A nanobody against antibiotic biosynthesis monooxygenase

The starting design is a 124-residue nanobody (VHH): AVQLQASGGGFVQPGGSLRLSCAASGFTIVFYIMGWFRQAPGKEREFVSYIGVGGGGTYYEDSVKGRFTISRDNSKNTVYLQMNSLRAEDTATYYCAASNRLRPRFLEEDINYWGQGTQVTVSS

Its target is an antibiotic biosynthesis monooxygenase from Pseudomonadaceae, possibly one domain of the protein: MSPSAIAIVRVQAFPGQGSALGAHLNELLDQVRQQPGCQSGELRALAADRWQVQTRWASQADLEAHLSGSKAQQWLGRLGCGELAQGLEFESRSAD

Predicted structure:
């Protein structure tokens, strides 16, 4: 059995686009919370143009399955390719 | 411990092909931008290619576009660089690299982990 996991994504909006990015990230989180193994998800403003998404997962395997899925891959591509944001930073760790 | 193990280098004639592999241990590549740099004797290390997280795009230095193809296999925790139509100027030590900063650029300052490198020599 895999240990529980936390994923943290910090996303840098284009100048002046912080609110628009936030709306996109809320839509993303609505989808993520429906994924198998997702226990929680939250969005925090770090600055006017910078957001943090944190999700908790019952296992590392559940997190990896989510991230490998087509929906997650589409979002990560959109956030990381210069479409929706200047980029993002990803971090994961075992919970507890 | 985190390791990136690059392999698949060798000696090849001009016009030949090689496939480099970069196997990661101690972390899962699904969360990282993975890519390659290279350094020829007497030159500074230069960007070659990277592949983004999330089915994100592939990006190539102009001199290798159309000849090199980067790919990833998350189930094997491995990144590949297929190098076709090799030329003498491709001779270099090739380094695999990983960054958790997902953006359209792949800069040395953003790299979290570097591999040991694998030698590619293209000569007749």
């Amino acid at each position: 059995m895999s240990p529980s996991a936390i994923a943290i994504v910090r996303v840098q909006a284009f100048p002046g686009q912080g609110s628009a990015l936030g709306a996109h990230l809320n839509e993303l989180l609505d989808q993520v919370r429906q994924q198998p193994g997702c226990q929680s998800g939250e969005l925090r403003a770090l600055a006017a143009d910078r957001w943090q998404v944190q999700t908790r997962w019952a296992s590392q395997a559940d997190l990896e399955a989510h991230l490998s899925g087509s929906k997650a891959q589409q979002w990560l591509g959109r956030l990381g390719c210069g479409e929706l944001a200047q980029g993002l930073e990803f971090e994961s760790r075992s919970a507890d | 411990a985190v390791q990136l193990q690059a392999s698949g280098g060798g000696f090849v004639q001009p016009g030949g092909s090689l496939r480099l592999s970069c196997a990661a241990s101690g972390f899962t590549i699904v969360f990282y931008i993975m890519g390659w740099f290279r350094q020829a004797p007497g030159k500074e290390r230069e960007f070659v290619s990277y592949i983004g997280v999330g089915g994100g795009g592939t990006y190539y230095e102009d001199s290798v576009k159309g000849r090199f193809t980067i790919s990833r296999d998350n189930s094997k925790n491995t990144v590949y660089l297929q190098m076709n139509s090799l030329r003498a100027e491709d001779t270099a030590t090739y380094y695999c690299a990983a960054s958790n900063r997902l953006r359209p650029r792949f800069l040395e300052e953003d790299i979290n982990y570097w591999g040991q490198g694998t030698q590619v020599t293209v000569s007749s």

Every structure and binding outcome here is computed rather than measured. Numbering runs sequentially along each chain, not by an antibody scheme.

The nanobody sits across a target strand and the helices beside it. CDR3 follows the strand: Asn100 and Leu102 make backbone hydrogen bonds with target Phe90 and Leu88, and Arg101 lies against target Glu89. In CDR1, Phe31 rests on target Leu63, Leu67, Phe90 and Ser92. In CDR2, Val53 meets target Leu76, and the Gly54 backbone hydrogen-bonds to target Gln73. Each step makes substitutions in the parent, the best binder so far.

1. For the binder carrying p.Phe31Pro + p.Arg101Thr, predicted association is disfavored relative to the parent. The variant cannot be placed reliably, so its contacts are unknown. It gives up both the ring that lies on the target's Leu63, Leu67 and Phe90 and the long side chain beside target Glu89, and either loss could matter. The parent stays.

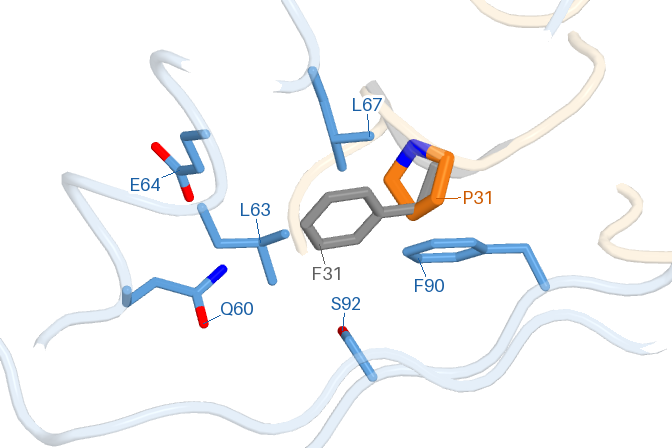
Binder p.Phe31Pro, laid onto the parent's pose near target Leu63, Leu67 and Phe90, with the old side chain gray, the new one orange and target residues blue. Here and below, any dashes link polar atoms that lie close in one sampled model; the text counts only contacts that most of the models share.

2. Given p.Gly55Thr + p.Arg101Gly, the model expects diminished binding. In the parent, Gly55 only grazes target Gln73, while Arg101 lies along target Glu89. No dependable pose emerges to explain the result, although glycine at 101 would remove that side-chain contact and might loosen CDR3. Neither substitution is kept.

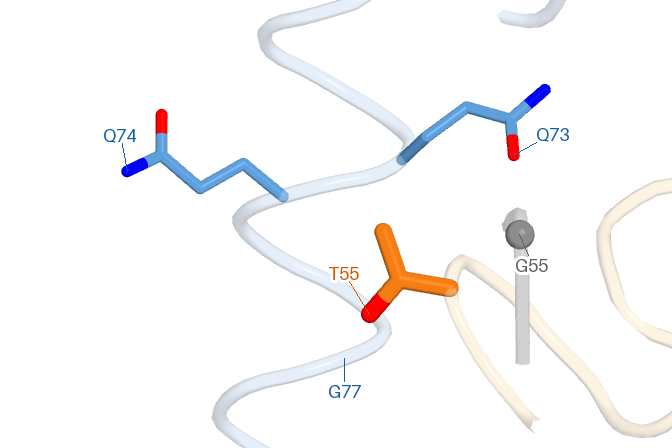
Binder p.Gly55Thr beside target Gln73, Gln74 and Gly77.

3. Once p.Thr28Asn + p.Val53Leu is introduced, the modelled interaction strengthens. Asn28 hydrogen-bonds to target Glu64, which threonine hardly reached. Leu53 keeps target Leu76 and extends to Phe90, plausibly filling the hydrophobic space between helix and strand. Elsewhere, framework Asn74 gains a hydrogen bond to target Ser68 and Arg101 a salt bridge with target Glu89, while Leu102 loses its packing against target Leu88. The credit cannot be divided, and the double variant becomes the parent.

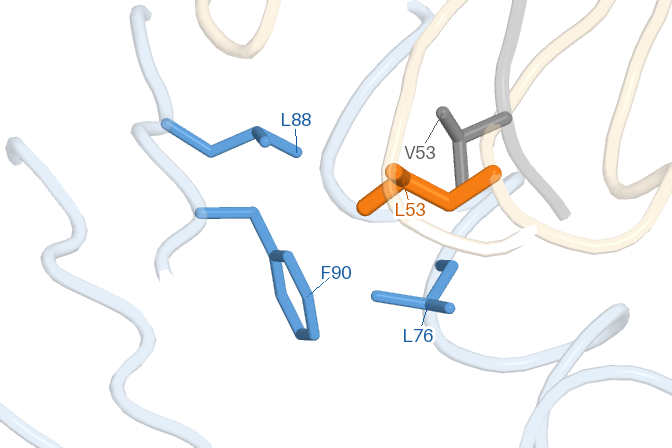
Binder p.Val53Leu among target Leu76, Leu88 and Phe90.

4. If we introduce p.Leu102Ile + p.Ile111Val, we see tighter predicted binding. Ile102 retains the contact with target Gly80 and the backbone bond to target Leu88, and restores packing against that leucine, which may account for the gain. Position 111 has no lasting target contact either way. The backbone bonding to target Gln73 shifts from Gly54 to Leu53 and Gly56, and Pro104 meets target Cys81, while Val30 and Asn74 let go of target Leu67 and Ser68. Both substitutions carry forward.

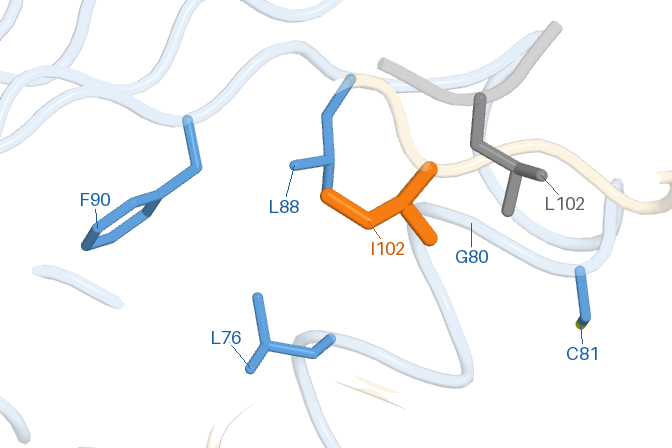
Binder p.Leu102Ile with target Leu76, Gly80, Leu88 and Phe90.

5. If p.Phe31Arg + p.Arg101Val is engineered into this binder, the target is predicted to find it a far looser partner. The parent's Phe31 spans target Gln60, Leu63, Glu64, Leu67, Phe90 and Ser92. Arginine keeps Leu67 and Phe90 and hydrogen-bonds to Ser92, but its charge probably suits this largely nonpolar patch poorly. Val101 scarcely reaches target Glu89, and CDR2 loses its backbone bonds to target Gln73. The parent is retained.

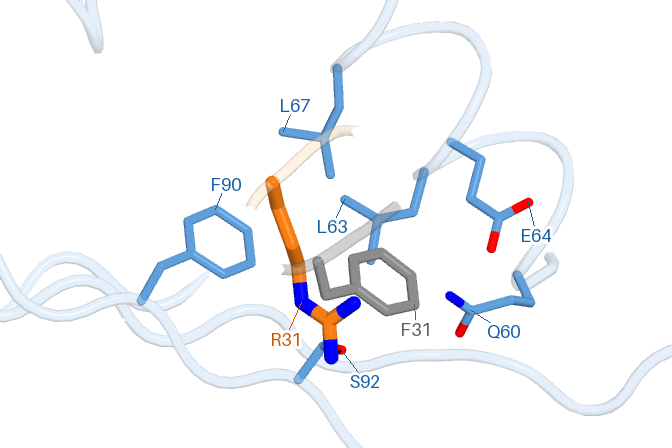
Binder p.Phe31Arg against target Leu63, Leu67, Phe90 and Ser92.

6. What p.Gly56Asn + p.Asn100Ala does to predicted binding is reduce it sharply. Ala100 preserves the main-chain pairing with target Phe90 but loses asparagine's packing and its additional hydrogen bond to that residue's backbone. Asn56 touches target Gln73 without the backbone bond that glycine made. Each site thus gives up a hydrogen bond, a likely cost, and the pair is dropped.

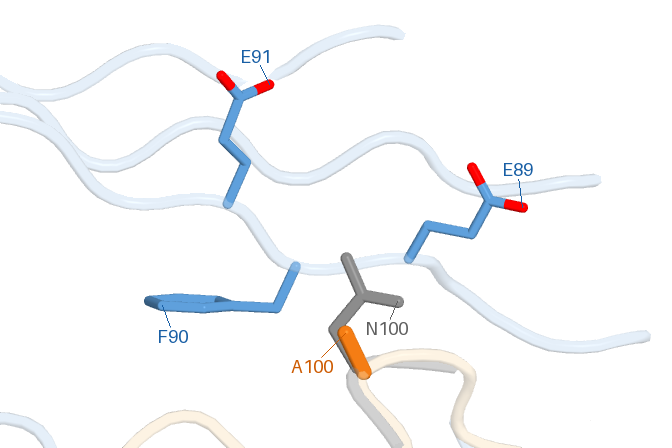
Binder p.Asn100Ala alongside target Glu89, Phe90 and Glu91.

7. For the binder carrying p.Phe31Pro + p.Gly55Asp, computed association is strongly disfavored relative to the parent. Pro31 reaches only Leu67 and Phe90 of the target, and Asp55 finds no steady partner. CDR2 again loses its backbone bonds to target Gln73, and Leu53 leaves target Phe90. New contacts from Val30 to target Leu67 and Pro104 to target Gly82 evidently do not compensate. Proline's constrained backbone may disturb how the loops sit. The parent stands.

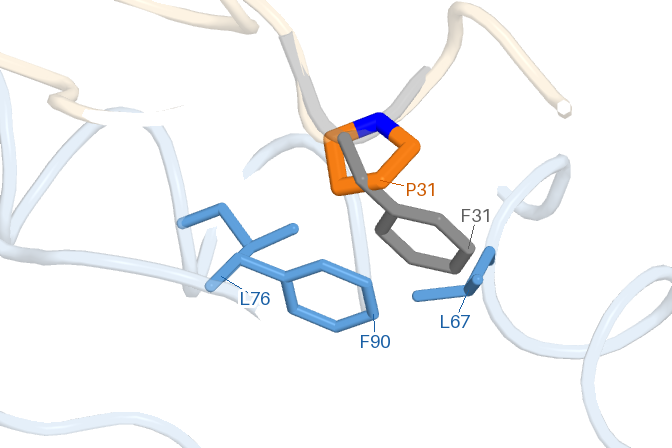
Binder p.Phe31Pro, with the parent laid onto the new pose, near target Leu67, Leu76 and Phe90.

8. Given p.Asn100Arg + p.Arg101Asp, the model expects greatly diminished binding. With no trustworthy pose, we can reason only from the parent. Arginine replaces the compact amide that bonds to the backbone of target Phe90, and aspartate would bring a negative charge next to target Glu89. Both are discarded.

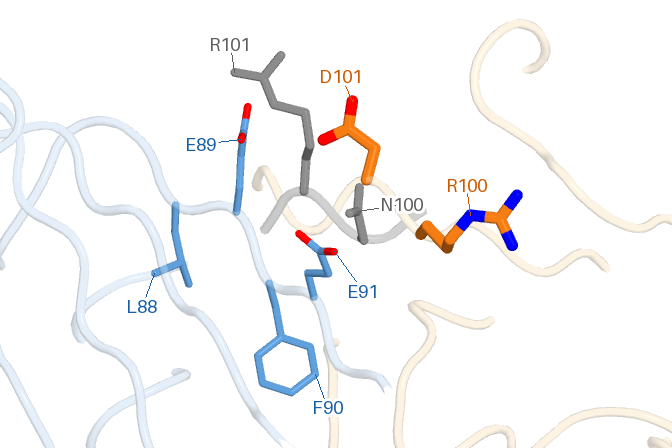
Binder p.Asn100Arg + p.Arg101Asp by target Leu88, Glu89, Phe90 and Glu91.

9. Once p.Ile33Thr + p.Ile102Leu is introduced, the predicted interaction strengthens. Back at 102, leucine now touches target Leu76 as well as Gly80 and Leu88, with the backbone pairing intact, and Gly54 regains its bond to target Gln73. Neither residue at 33 makes steady contact, so any effect there is presumably indirect. Since the swap at 102 has accompanied a gain in each direction, both isomers seem acceptable, and their surroundings may decide between them. This is the new parent.

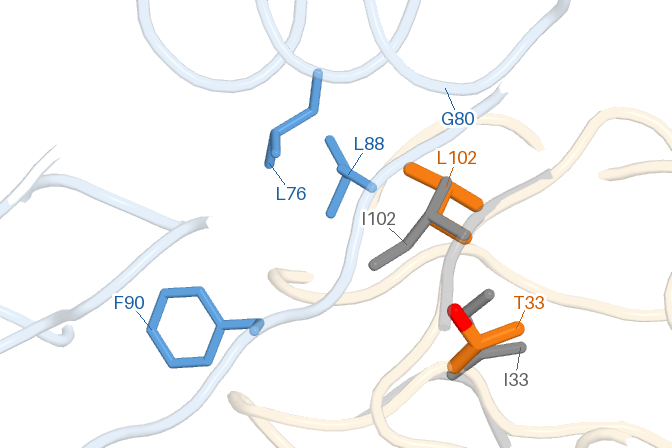
Binder p.Ile33Thr + p.Ile102Leu with target Leu76, Gly80, Leu88 and Phe90.

10. If we introduce p.Gly54Leu + p.Asn100Val, we see much looser binding in the prediction. The variant has no reliable placement. Leucine may crowd the spot where the Gly54 backbone approaches target Gln73, and valine cannot supply a side-chain hydrogen bond to the backbone of target Phe90. We keep the parent.

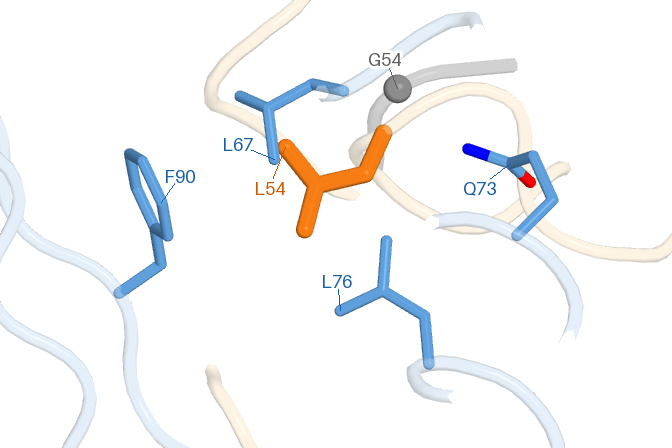
Binder p.Gly54Leu, laid onto the parent's pose, near target Leu67, Gln73 and Leu76.

11. If p.Phe31Leu + p.Leu53Ile is engineered in, the target is expected to find the binder an essentially unchanged partner. Leu31 keeps only target Phe90 from the ring's broad footprint. Ile53 also holds Phe90 but loses target Leu76 and the backbone bond to target Gln73, while Asn100 gains a hydrogen bond to target Glu89. The contacts do not readily explain why so much lost packing costs so little. With no gain, the parent stays.

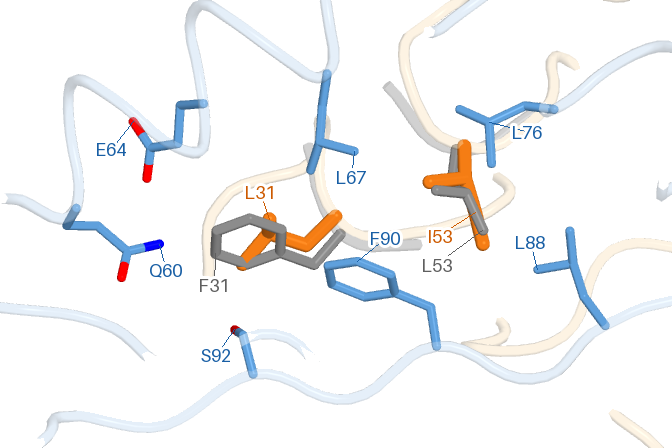
Binder p.Phe31Leu + p.Leu53Ile around target Leu67, Leu76 and Phe90.

12. The p.Gly54Ile + p.Arg101Glu variant greatly reduces predicted binding relative to the parent. No convincing pose is found. A branched side chain may fit badly where Gly54 bonds to target Gln73, and glutamate at 101 could repel target Glu89, but the two effects cannot be separated. Neither goes forward.

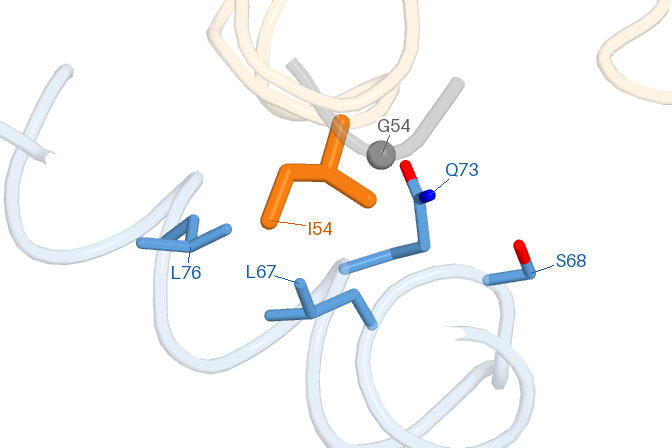
Binder p.Gly54Ile near target Leu67, Ser68, Gln73 and Leu76.

13. For the binder carrying p.Phe31Val + p.Arg101Thr, modelled association is heavily disfavored. Val31 touches only target Phe90, and Thr101 still lies against target Glu89. Leucine at 31 has an equally small footprint in step 11 without a net penalty, so lost contacts alone are an insufficient explanation. Valine's shorter, beta-branched shape or the loss of arginine may be responsible. The parent remains.

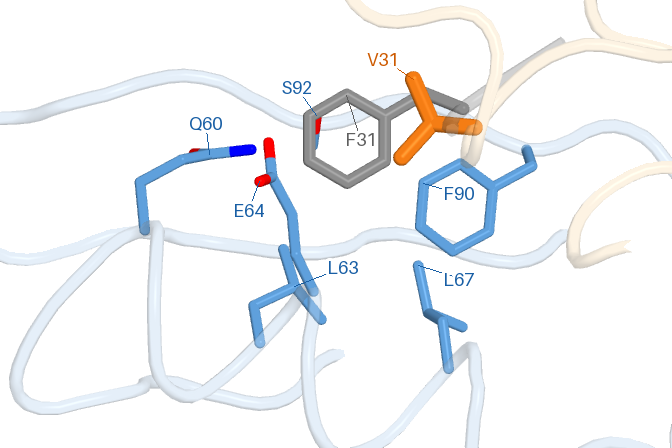
Binder p.Phe31Val facing target Leu63, Leu67, Phe90 and Ser92.

14. Given p.Gly56Leu + p.Pro104Thr, the model expects much weaker binding. Leu56 spreads over target Gln73, Leu76 and Gly77, but glycine's backbone bond to Gln73 disappears and binder Leu53 loses Leu76. Thr104 merely brushes target Cys81, where proline rested on both Gly80 and Cys81. The added hydrophobic surface apparently fails to repay these losses, and the pair is set aside.

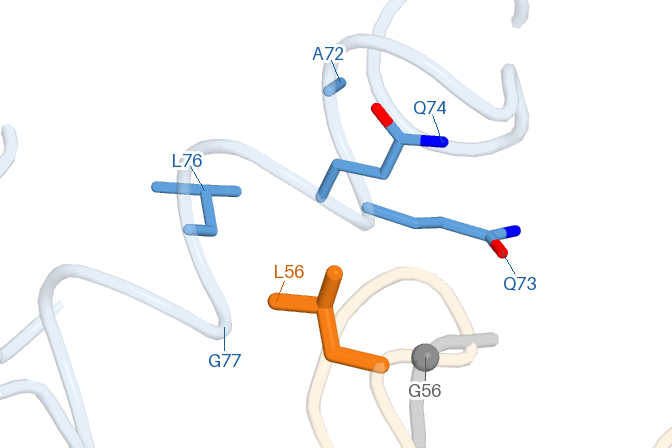
Binder p.Gly56Leu over target Gln73, Leu76 and Gly77.

15. Once p.Arg101Lys + p.Pro104Asn is introduced, the computed interaction weakens greatly. Lys101 preserves the charge and the contact with target Glu89, and Asn104 keeps target Cys81 while adding a backbone bond to target Gly80. However, Leu102 no longer packs against target Leu76 or Leu88. Proline may hold CDR3 in a shape that seats this leucine, although lysine could share the blame. The parent is unchanged.

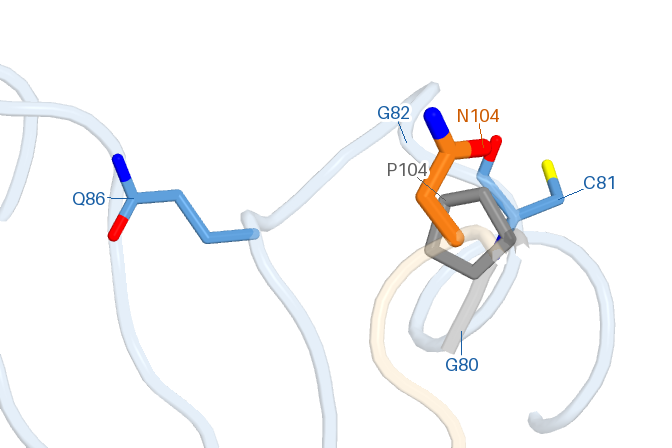
Binder p.Pro104Asn beside target Gly80, Cys81, Gly82 and Gln86.

16. If we introduce p.Tyr59Val + p.Pro104Trp, predicted binding is far looser. Trp104 covers target Leu79, Gly80, Gln86 and Gly87 and hydrogen-bonds to the target backbone at Ala85 and Gln86. Yet Leu102 again loses its packing with target Leu76 and Leu88, and Val59 lacks tyrosine's light touch on target Cys81. Seating Leu102 may matter more than adding contacts nearby. Neither substitution is retained.

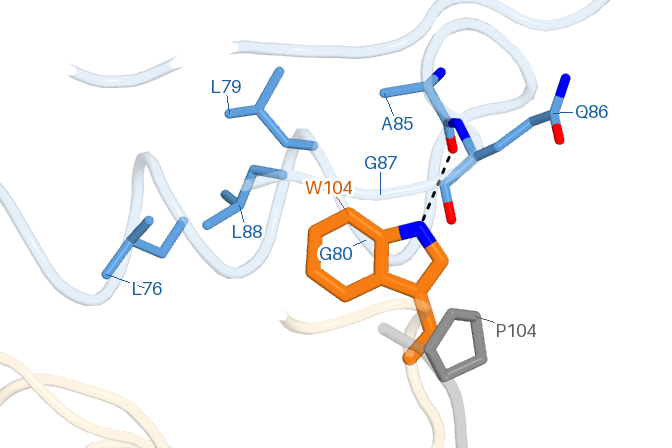
Binder p.Pro104Trp among target Leu79, Gly80, Ala85, Gln86 and Gly87.

17. With p.Val30Ser + p.Gly54Ser engineered in, the target is predicted to find this a much looser partner. The pose is too uncertain to read. Serine at 30 removes nonpolar surface that lay on target Glu64 and Leu67, and even a small side chain at 54 might upset the approach to target Gln73. The parent holds.

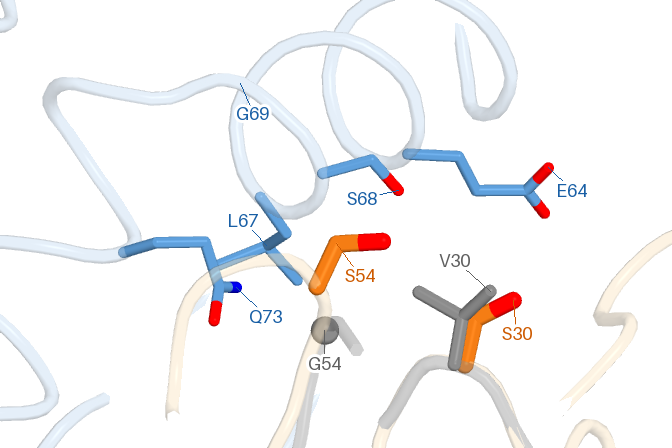
Binder p.Val30Ser + p.Gly54Ser, laid onto the parent's pose, by target Glu64, Leu67 and Gln73.

18. What p.Asn28Lys + p.Gly57Ser does to predicted binding is improve it. Lys28 lies against target Glu64 in place of asparagine's hydrogen bond. The opposite charges may help, although no salt bridge is seen. Ser57 skims target Gly77 and Cys81, where glycine skimmed target Gln73. These modest changes do not clearly explain the gain, but both substitutions pass into the parent.

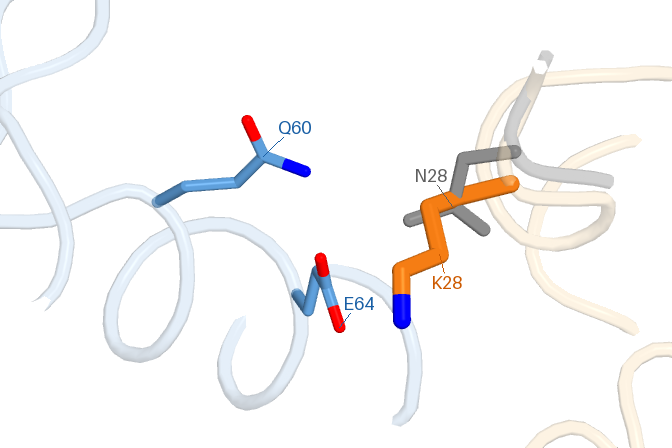
Binder p.Asn28Lys next to target Gln60 and Glu64.

19. For the binder carrying p.Leu102Thr + p.Pro104Tyr, predicted association is strongly disfavored relative to the parent. Thr102 keeps the backbone pairing and its contacts with target Gly80 and Leu88, but loses target Leu76, and its hydroxyl probably suits this nonpolar site poorly. Tyr104 gives up target Cys81 for glancing contacts with target Gly80 and Gln86. Arg101 gains a salt bridge to target Glu89, while Val30 leaves target Glu64. The pair is not kept.

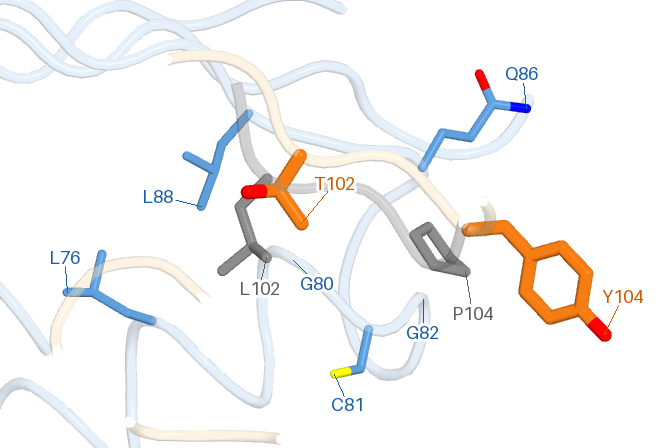
Binder p.Leu102Thr + p.Pro104Tyr with target Leu76, Gly80, Cys81, Gln86 and Leu88.

The best design is the one from step 18, which has a confidently modelled interface and is predicted to bind far better than the start. Its net changes are p.Thr28Lys + p.Ile33Thr + p.Val53Leu + p.Gly57Ser + p.Ile111Val.

Final sequence: AVQLQASGGGFVQPGGSLRLSCAASGFKIVFYTMGWFRQAPGKEREFVSYIGLGGGSTYYEDSVKGRFTISRDNSKNTVYLQMNSLRAEDTATYYCAASNRLRPRFLEEDVNYWGQGTQVTVSS

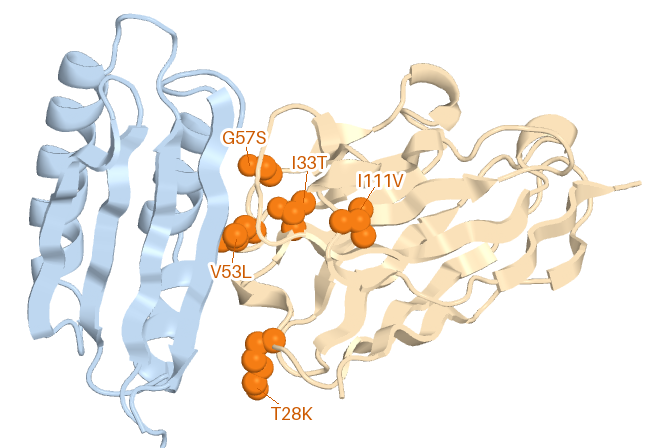
The final complex, with the target pale blue, the binder pale orange and side chains that differ from the start as orange spheres.

Because substitutions come in pairs, what this target wants at any single position is an inference. The predictions favor a CDR3 that pairs with the target strand at Leu88 and Phe90. That means a small hydrogen-bonding amide at binder position 100, arginine at 101 beside target Glu89, leucine or isoleucine at 102, and proline at 104 by target Cys81. Over the helices and target Phe90, they favor hydrophobic side chains at binder positions 30, 31 and 53, namely valine, phenylalanine and leucine, with Leu31 and Ile53 tolerated together. They also favor glycines at 54 and 56 near target Gln73, and lysine or asparagine at 28 facing target Glu64.

The predictions argue against proline, valine or arginine at binder position 31, side chains at 54 or 56, and a polar residue at 102. Every variant that replaces Asn100, Arg101 or Pro104 also fares worse, even when it gains new contacts.